Scientist: How does a small helical protein grip a surface where aromatic rings and aliphatic side chains lie among polar and charged groups? That is the problem at this site on ClpS, the ATP-dependent Clp protease adapter protein of Thermosynechococcus vestitus.

The target sequence is: MPSVVPQERQQVTRKHYPNYKVIVLNDDFNTFQHVAACLMKYIPNMTSDRAWELTNQVHYEGQAIVWVGPQEQAELYHEQLLRAGLTMAPLEPE

The starting minibinder, 94 residues long, is: MSLEKVANMLEELLKIAEGLEGKVEEFFYQIMRRSIKSIAEMARNADEDDEKAKKEIRKHVRNLAGYIKERAKIEPEVGEALKKIEEVVKVADS

Backbone model:
């Protein structure tokens, strides 16, 4: 039986897709080495200098934004860091 | 502990670690190097009577030693750095 796929023209504007913040929270379990290594492994374009800065920010300021961007990528990085054992805030729109 | 001695020993360790560039896994190399520099700087900048800073430095030295020890199990090139950080742990624990 042939089926007719409905042709519906959908124009998706970028105004409906806000960026999301990926936020790491301080905890008492993870070493600086583990946090920095996770950031370098999972966050694109993460240098060792930046990873170390963010790790210090998490420890001394309680949290750090480690990535900002489209929701699908933010969900991926959030899940990867969570599975690596980091303490994560819920995703927040920018 | 003597913060001056800890800082001096960590600067010696930094030279050993920098000699491992290209000889060990890259993420380990970068995190190890940043860790050594950071702890050495903390030790240089803290007052010798600041017991809270000494407690933090001791924890960081022990965590770094664990990080290096785990890598040494699979990359024998790390052995000299392991021996040196274990000497630092002894000074930090004194």
């Amino acid at each position: 039986m042939p089926s007719v796929v409905p042709q519906e023209r959908q124009q998706v504007t970028r105004k409906h897709y806000p960026n999301y913040k990926v936020i790491v929270l301080n905890d008492d379990f993870n070493t600086f080495q583990h946090v920095a290594a996770c950031l370098m492994k999972y966050i694109p374009n993460m240098t060792s200098d930046r990873a170390w800065e963010l790790t210090n920010q998490v420890h001394y300021e309680g949290q750090a934004i480690v990535w900002v961007g489209p929701q699908e990528q933010a969900e991926l990085y959030h899940e990867q860091l969570l599975r690596a054992g980091l303490t994560m805030a819920p995703l927040e729109p920018e | 502990m003597s913060l001056e001695k800890v800082a001096n020993m960590l600067e010696e360790l930094l030279k050993i670690a920098e000699g491992l560039e290209g000889k060990v896994e890259e993420f380990f190399y970068q995190i190890m190097r940043r860790s050594i520099k950071s702890i050495a700087e903390m030790a240089r900048n803290a007052d010798e009577d600041d017991e809270k800073a000494k407690k933090e430095i001791r924890k960081h030295v022990r965590n770094l030693a664990g990080y290096i020890k785990e890598r040494a199990k699979i990359e024998p090139e790390v052995g000299e750095a392991l021996k040196k950080i274990e000497e630092v742990v002894k000074v930090a624990d004194s």

Colleague: Every structure and outcome here is a computed prediction, with no laboratory measurement behind it. Each design edits the incumbent, the best binder so far, and is compared with it.

Scientist: On the binder's third helix, Asn63 rests against the target's Thr31. Is the N63D design predicted to be the better binder?

Colleague: Yes, far better, and it becomes the incumbent. Asp63 still lies against Thr31, so the contacts alone don't explain the gain. Thr31 directly precedes a target helix, and a negative charge may suit that helix's partially positive start.

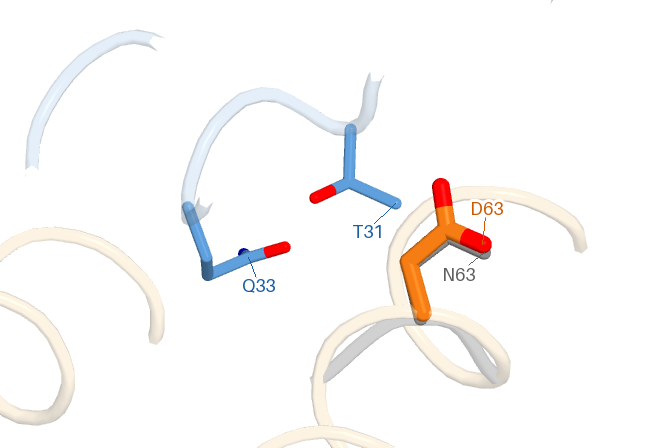
N63D is shown with the old side chain in gray, the new one in orange, and target Thr31 and Gln33 in blue. These views use one predicted model apiece and draw its polar contacts as dashes; the discussion ignores those that don't recur across predictions.

Scientist: D63G removes that aspartate's side chain from beside Thr31. Is this design expected to outperform the incumbent?

Colleague: No, it is predicted to underperform badly, and its placement on the target becomes uncertain. Glycine offers no charge and may also loosen the helix. Asp63 stays.

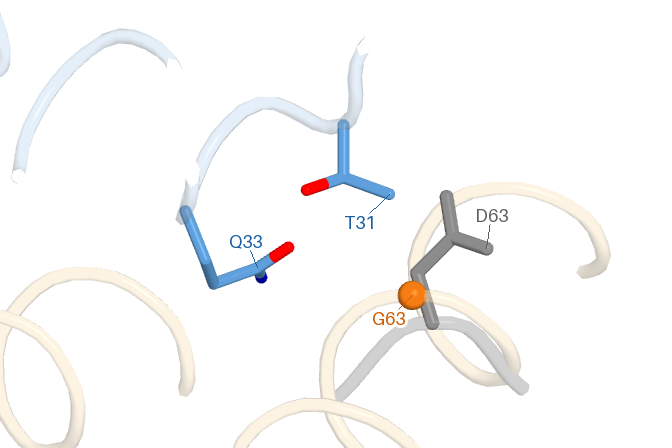
D63G is shown with target Thr31 and Gln33.

Scientist: On the same helix, His60 leans on the target's Phe32. Would predicted binding be better or worse after H60F?

Colleague: Better, so the edit is carried forward. Phe60 meets the same partner, and its larger, nonpolar ring probably matches Phe32 better than a polar imidazole does.

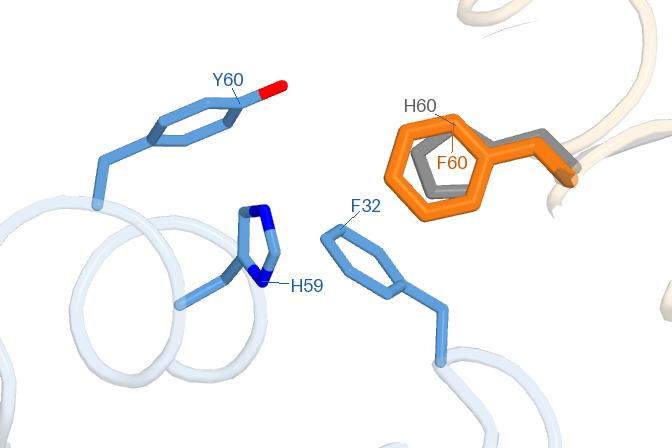
H60F is shown with target Phe32, His59 and Tyr60.

Scientist: A turn away, binder Glu56 hydrogen-bonds to the target's His59. Is E56R predicted to give a better binder?

Colleague: No, a far worse one, so Glu56 stays. Arg56 loses that bond and only grazes target Tyr60. Replacing an acceptor with a long, positive donor likely leaves His59 without a suitable partner.

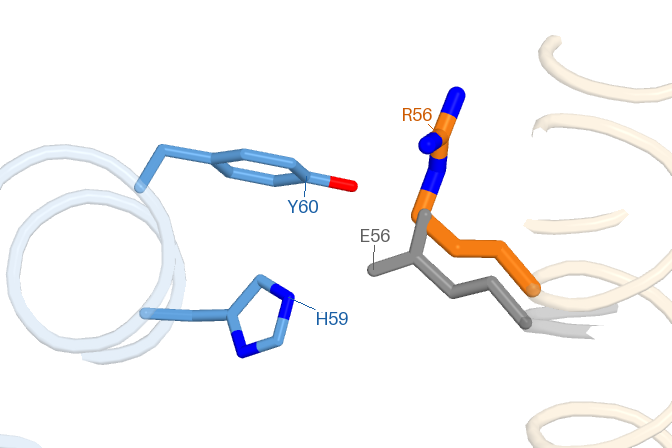
E56R is shown with target His59 and Tyr60.

Scientist: F60I replaces the ring facing target Phe32 with a branched aliphatic group. Does it outperform the incumbent in the predictions?

Colleague: No, it falls far behind, and Phe60 is retained. Ile60 still touches Phe32, which suggests that being hydrophobic is not enough and that a broad, flat ring matters.

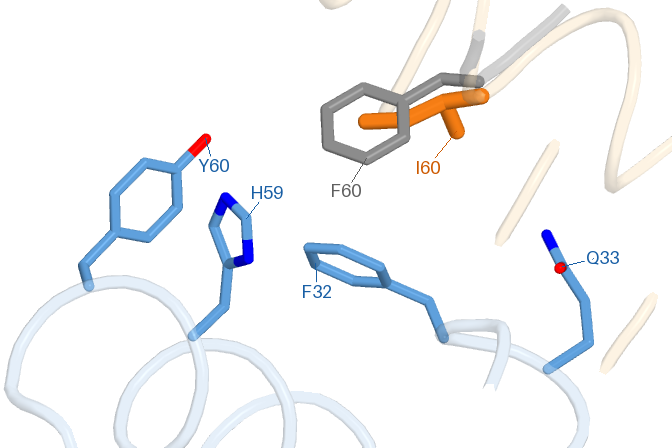
F60I is shown with target Phe32, Gln33, His59 and Tyr60.

Scientist: On the binder's second helix, Phe27 sits against target Met40. Should we expect better or worse binding after F27M?

Colleague: Better, by the prediction, making this the incumbent. Met27 keeps Met40 and also reaches target Ala37. A flexible chain may follow this nonpolar patch more closely than a rigid ring can.

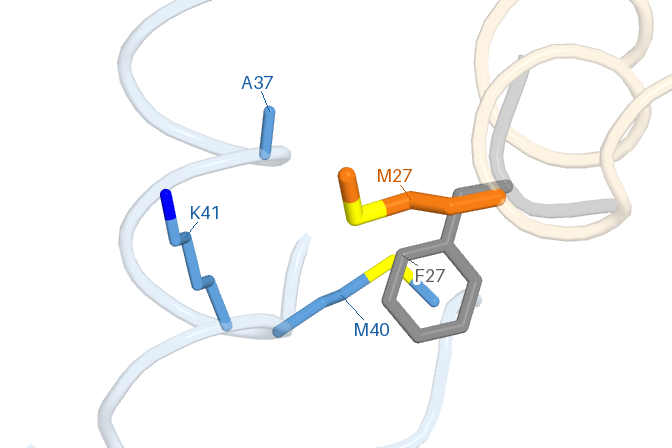
F27M is shown with target Ala37, Met40 and Lys41.

Scientist: E56V puts valine in place of the glutamate bonded to target His59. Is that predicted to be the better binder?

Colleague: No, it comes out worse and is set aside. Val56 makes no consistent contact with the target. As with arginine, losing the bond to His59 is a plausible cause.

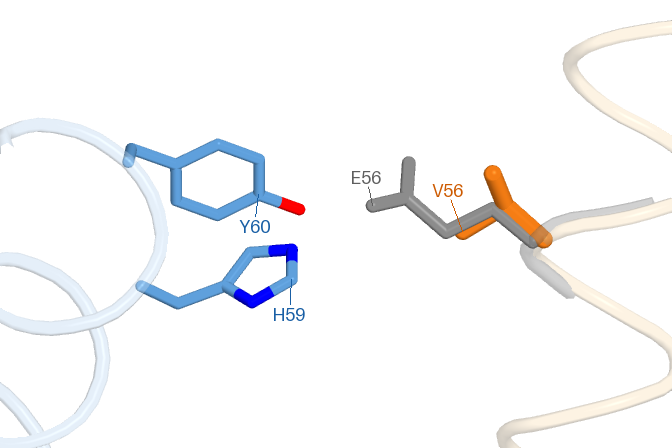
E56V is shown with target His59 and Tyr60.

Scientist: Arg34, on the second helix, lies against target Ser48, Asp49 and Trp52, with a hydrogen bond to Ser48 and a salt bridge to Asp49. Is R34L expected to outperform the incumbent?

Colleague: Yes, it is predicted to bind better, and it takes over. Leu34 touches Ser48 and Trp52 without either polar link. Elsewhere in the binder, Gln30 loses its hydrogen bond to Ser48, while Ser38 gains one to Trp52. Exposed salt bridges often contribute little, so compact nonpolar packing beside the indole may be worth more.

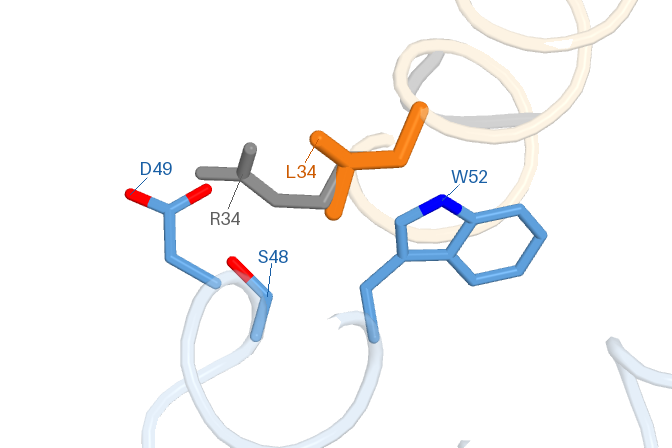
R34L is shown with target Ser48, Asp49 and Trp52.

Scientist: Gln30, on that helix, still touches target Ser48. Would modelled binding be better or worse after Q30N?

Colleague: Neither, it should be similar, so Gln30 stays. The shorter amide also reaches Ser48 and apparently serves equally well.

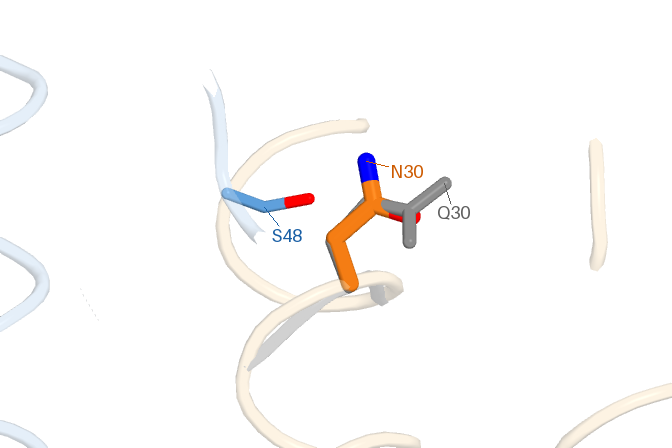
Q30N is shown with target Ser48.

Scientist: Farther along the second helix, Met42 just brushes target Tyr60. Is M42Y predicted to improve binding?

Colleague: No, the prediction is comparable, and the incumbent holds. Tyr42 also only skims Tyr60. The bond from binder Glu56 to target His59 disappears without an evident penalty, so that bond may not fully explain the preference for glutamate.

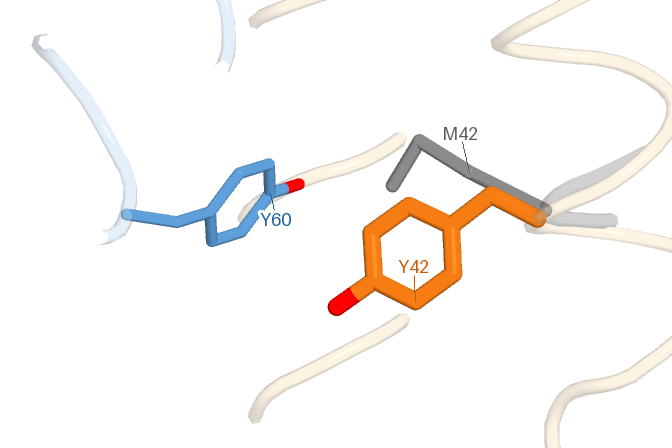
M42Y is shown with target Tyr60.

Scientist: In the middle of that helix, Ser35 hydrogen-bonds to target Gln33 and touches Trp52. Does S35M outperform the incumbent in computed binding?

Colleague: No, it underperforms by a wide margin and is dropped. Met35 touches both residues but loses the hydrogen bond, and a new backbone hydrogen bond between binder Asp63 and Gln33 does not compensate. The spot probably suits something small and polar.

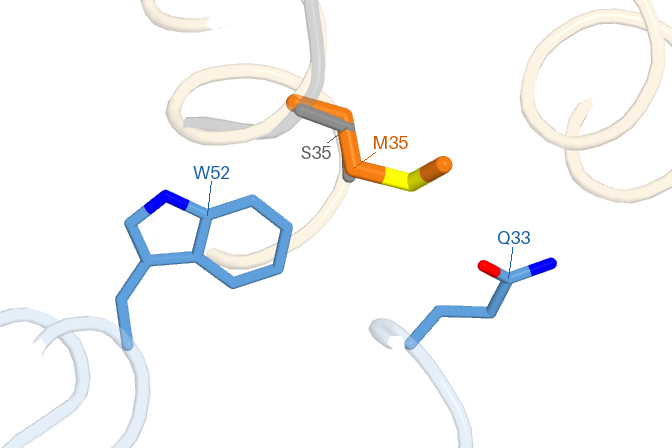
S35M is shown with target Gln33 and Trp52.

Scientist: Lys84, on the binder's fourth helix, has no lasting contact with the target. Would K84L make predicted binding better or worse?

Colleague: Neither, and Lys84 remains. Leucine finds no regular partner either, presumably because the position lies away from the interface.

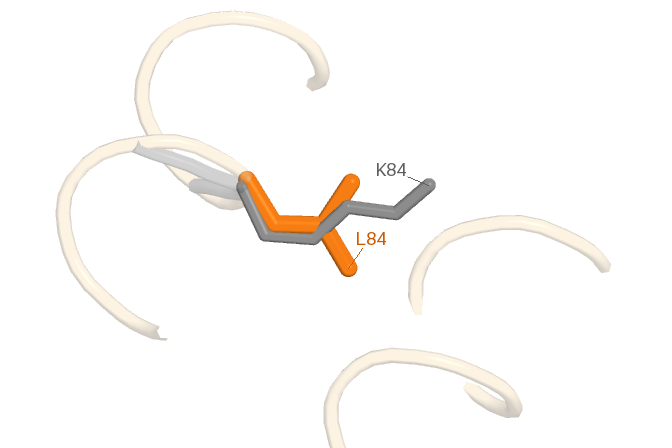
K84L is shown with no target residue near enough to draw.

Scientist: Q30S shortens the glutamine lying against target Ser48. Is this design predicted to bind better?

Colleague: No, about the same, so it is not adopted. Ser30 hardly reaches Ser48, which suggests that this contact contributes little.

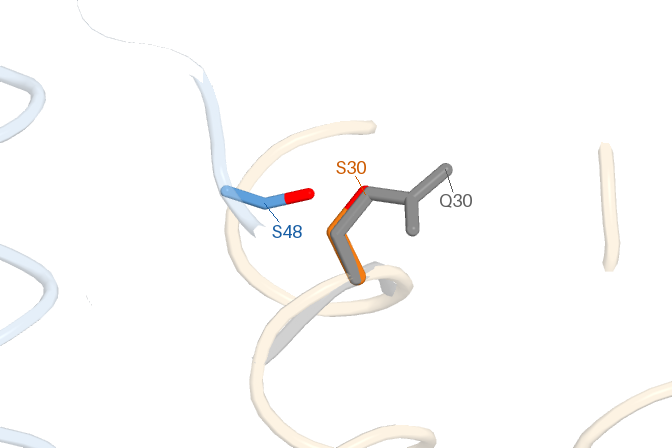
Q30S is shown with target Ser48.

Scientist: Ser38, on the second helix, both touches and hydrogen-bonds to target Trp52. Is S38K expected to outperform the incumbent?

Colleague: No, they should perform alike, and Ser38 stays. Lys38 stretches across target Phe32, Trp52 and Tyr60 and hydrogen-bonds to Asn56 and Tyr60. However, the bond to Trp52 goes, as does binder Ser35's contact with that ring. The gains and losses may cancel.

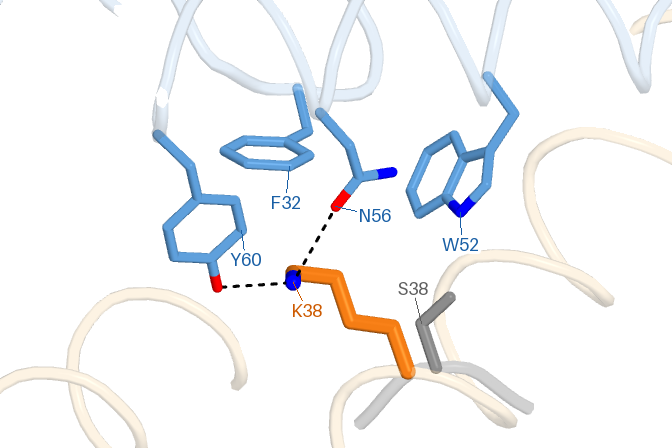
S38K is shown with target Phe32, Trp52, Asn56 and Tyr60.

Scientist: M42L changes the methionine that grazes target Tyr60. Is binding expected to be better or worse?

Colleague: Neither, it should be similar, leaving Met42 in place. Leu42 makes the same glancing contact, so this position seems peripheral.

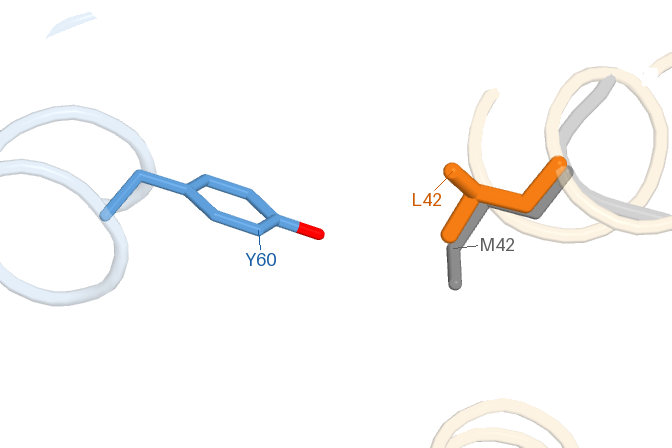
M42L is shown with target Tyr60.

Scientist: D63T swaps the aspartate against target Thr31 for threonine. Is that predicted to be the better binder?

Colleague: No, far worse, so Asp63 is kept. The binder shifts, bringing Thr63 against target Pro90 and Glu92. Binder Ile31 loses contact with target Ala36, and binder Ser38 loses its bond to Trp52. Asparagine, glycine and threonine all lack aspartate's charge, which supports the idea that the charge matters here.

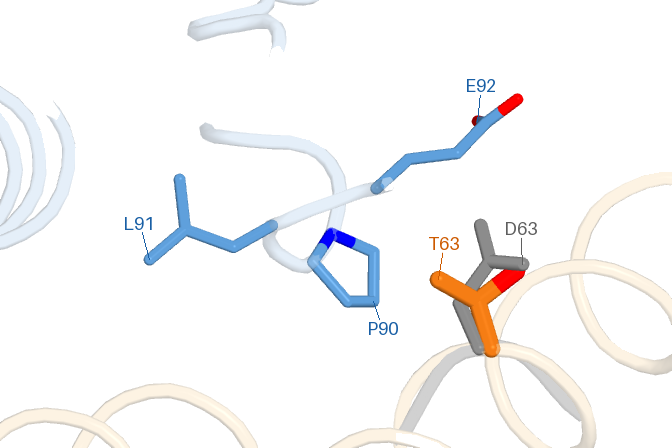
D63T is shown with target Pro90, Leu91 and Glu92, with the old binder laid onto the new pose.

Scientist: Tyr67, on the third helix, rests on target Gln33. Is Y67A predicted to outperform the incumbent?

Colleague: No, it trails by a long way and is discarded. Ala67 still touches Gln33, but binder Ser38's bond to target Trp52 is lost. The large ring may help seat the whole interface.

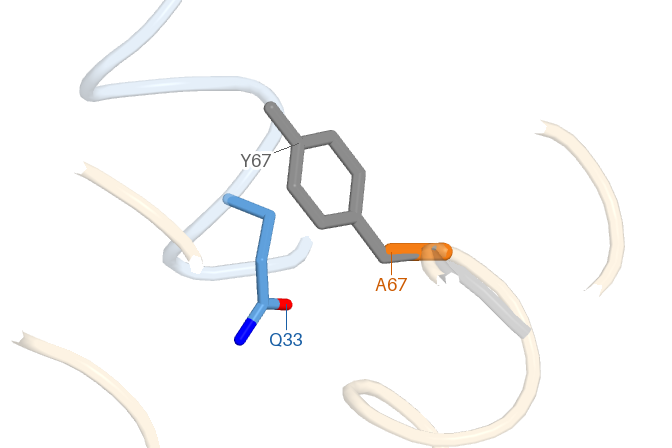
Y67A is shown with target Gln33.

Scientist: Y67Q replaces that same tyrosine, against target Gln33, with a flexible amide. Would predicted binding be better or worse?

Colleague: Much worse, apparently, so Tyr67 stays. Again the Gln33 contact survives and the Ser38 bond goes. Length and polarity seem to be no substitute for the ring.

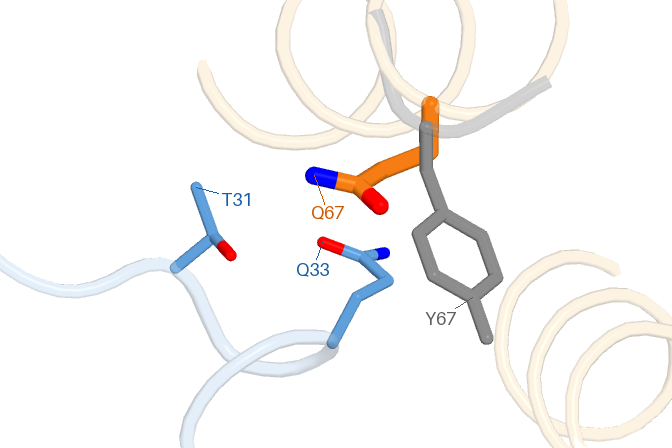
Y67Q is shown with target Thr31 and Gln33.

Scientist: S38M replaces the serine that touches and bonds to target Trp52. Is this design predicted to be the better binder?

Colleague: No, it is comparable, and the incumbent stands. Met38 lies against target Phe32 and Trp52, perhaps making up for the lost hydrogen bond with extra packing.

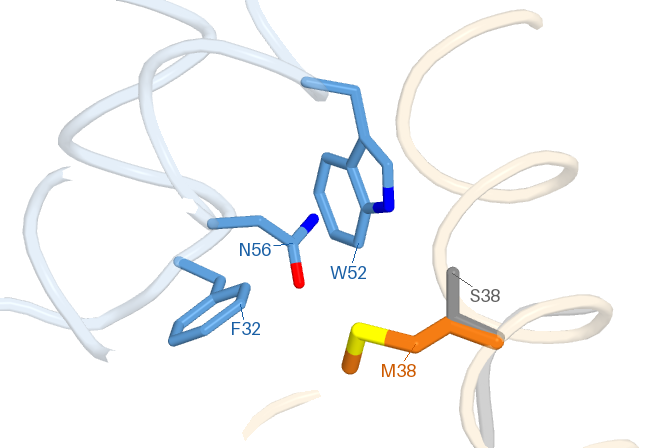
S38M is shown with target Phe32, Trp52 and Asn56.

Scientist: Which design ranks highest overall?

Colleague: The one carrying F27M+R34L+H60F+N63D, which is predicted to bind far better than the start, with a confidently modelled interface.

Its sequence is: MSLEKVANMLEELLKIAEGLEGKVEEMFYQIMRLSIKSIAEMARNADEDDEKAKKEIRKFVRDLAGYIKERAKIEPEVGEALKKIEEVVKVADS

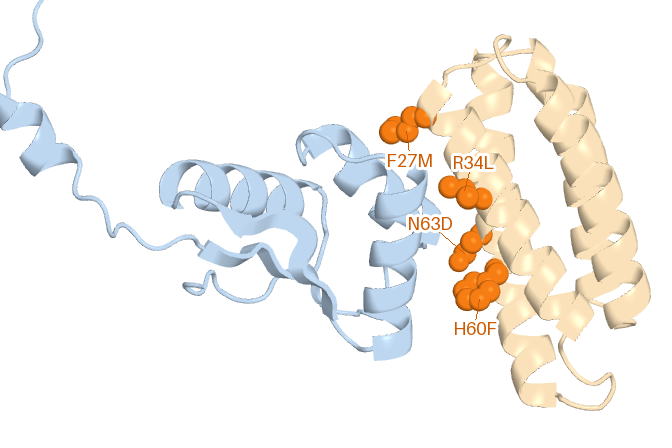
The whole final complex is shown with the target in pale blue, the binder in pale orange, and the side chains changed by F27M+R34L+H60F+N63D as orange spheres.

Scientist: So what does this target want from a binder?

Colleague: The predictions favor nonpolar packing across two helices, with a few well-placed polar groups. On the binder's second helix, that means flexible Met27 against target Ala37 and Met40, Leu34 beside target Trp52, and small Ser35 bonded to target Gln33. Binder Ile31 also sits in this interface, though no edit tests it. On the third helix, they favor aromatic Phe60 and Tyr67 against target Phe32 and Gln33, respectively, along with acidic Asp63 by target Thr31 and Glu56 by target His59.

Binder positions 30, 38, 42 and 84 tolerate the alternatives tried, with no predicted gain. The predictions argue against arginine or valine at 56, a neutral residue at 63, a long side chain like methionine at 35, and giving up the ring at 60 or 67.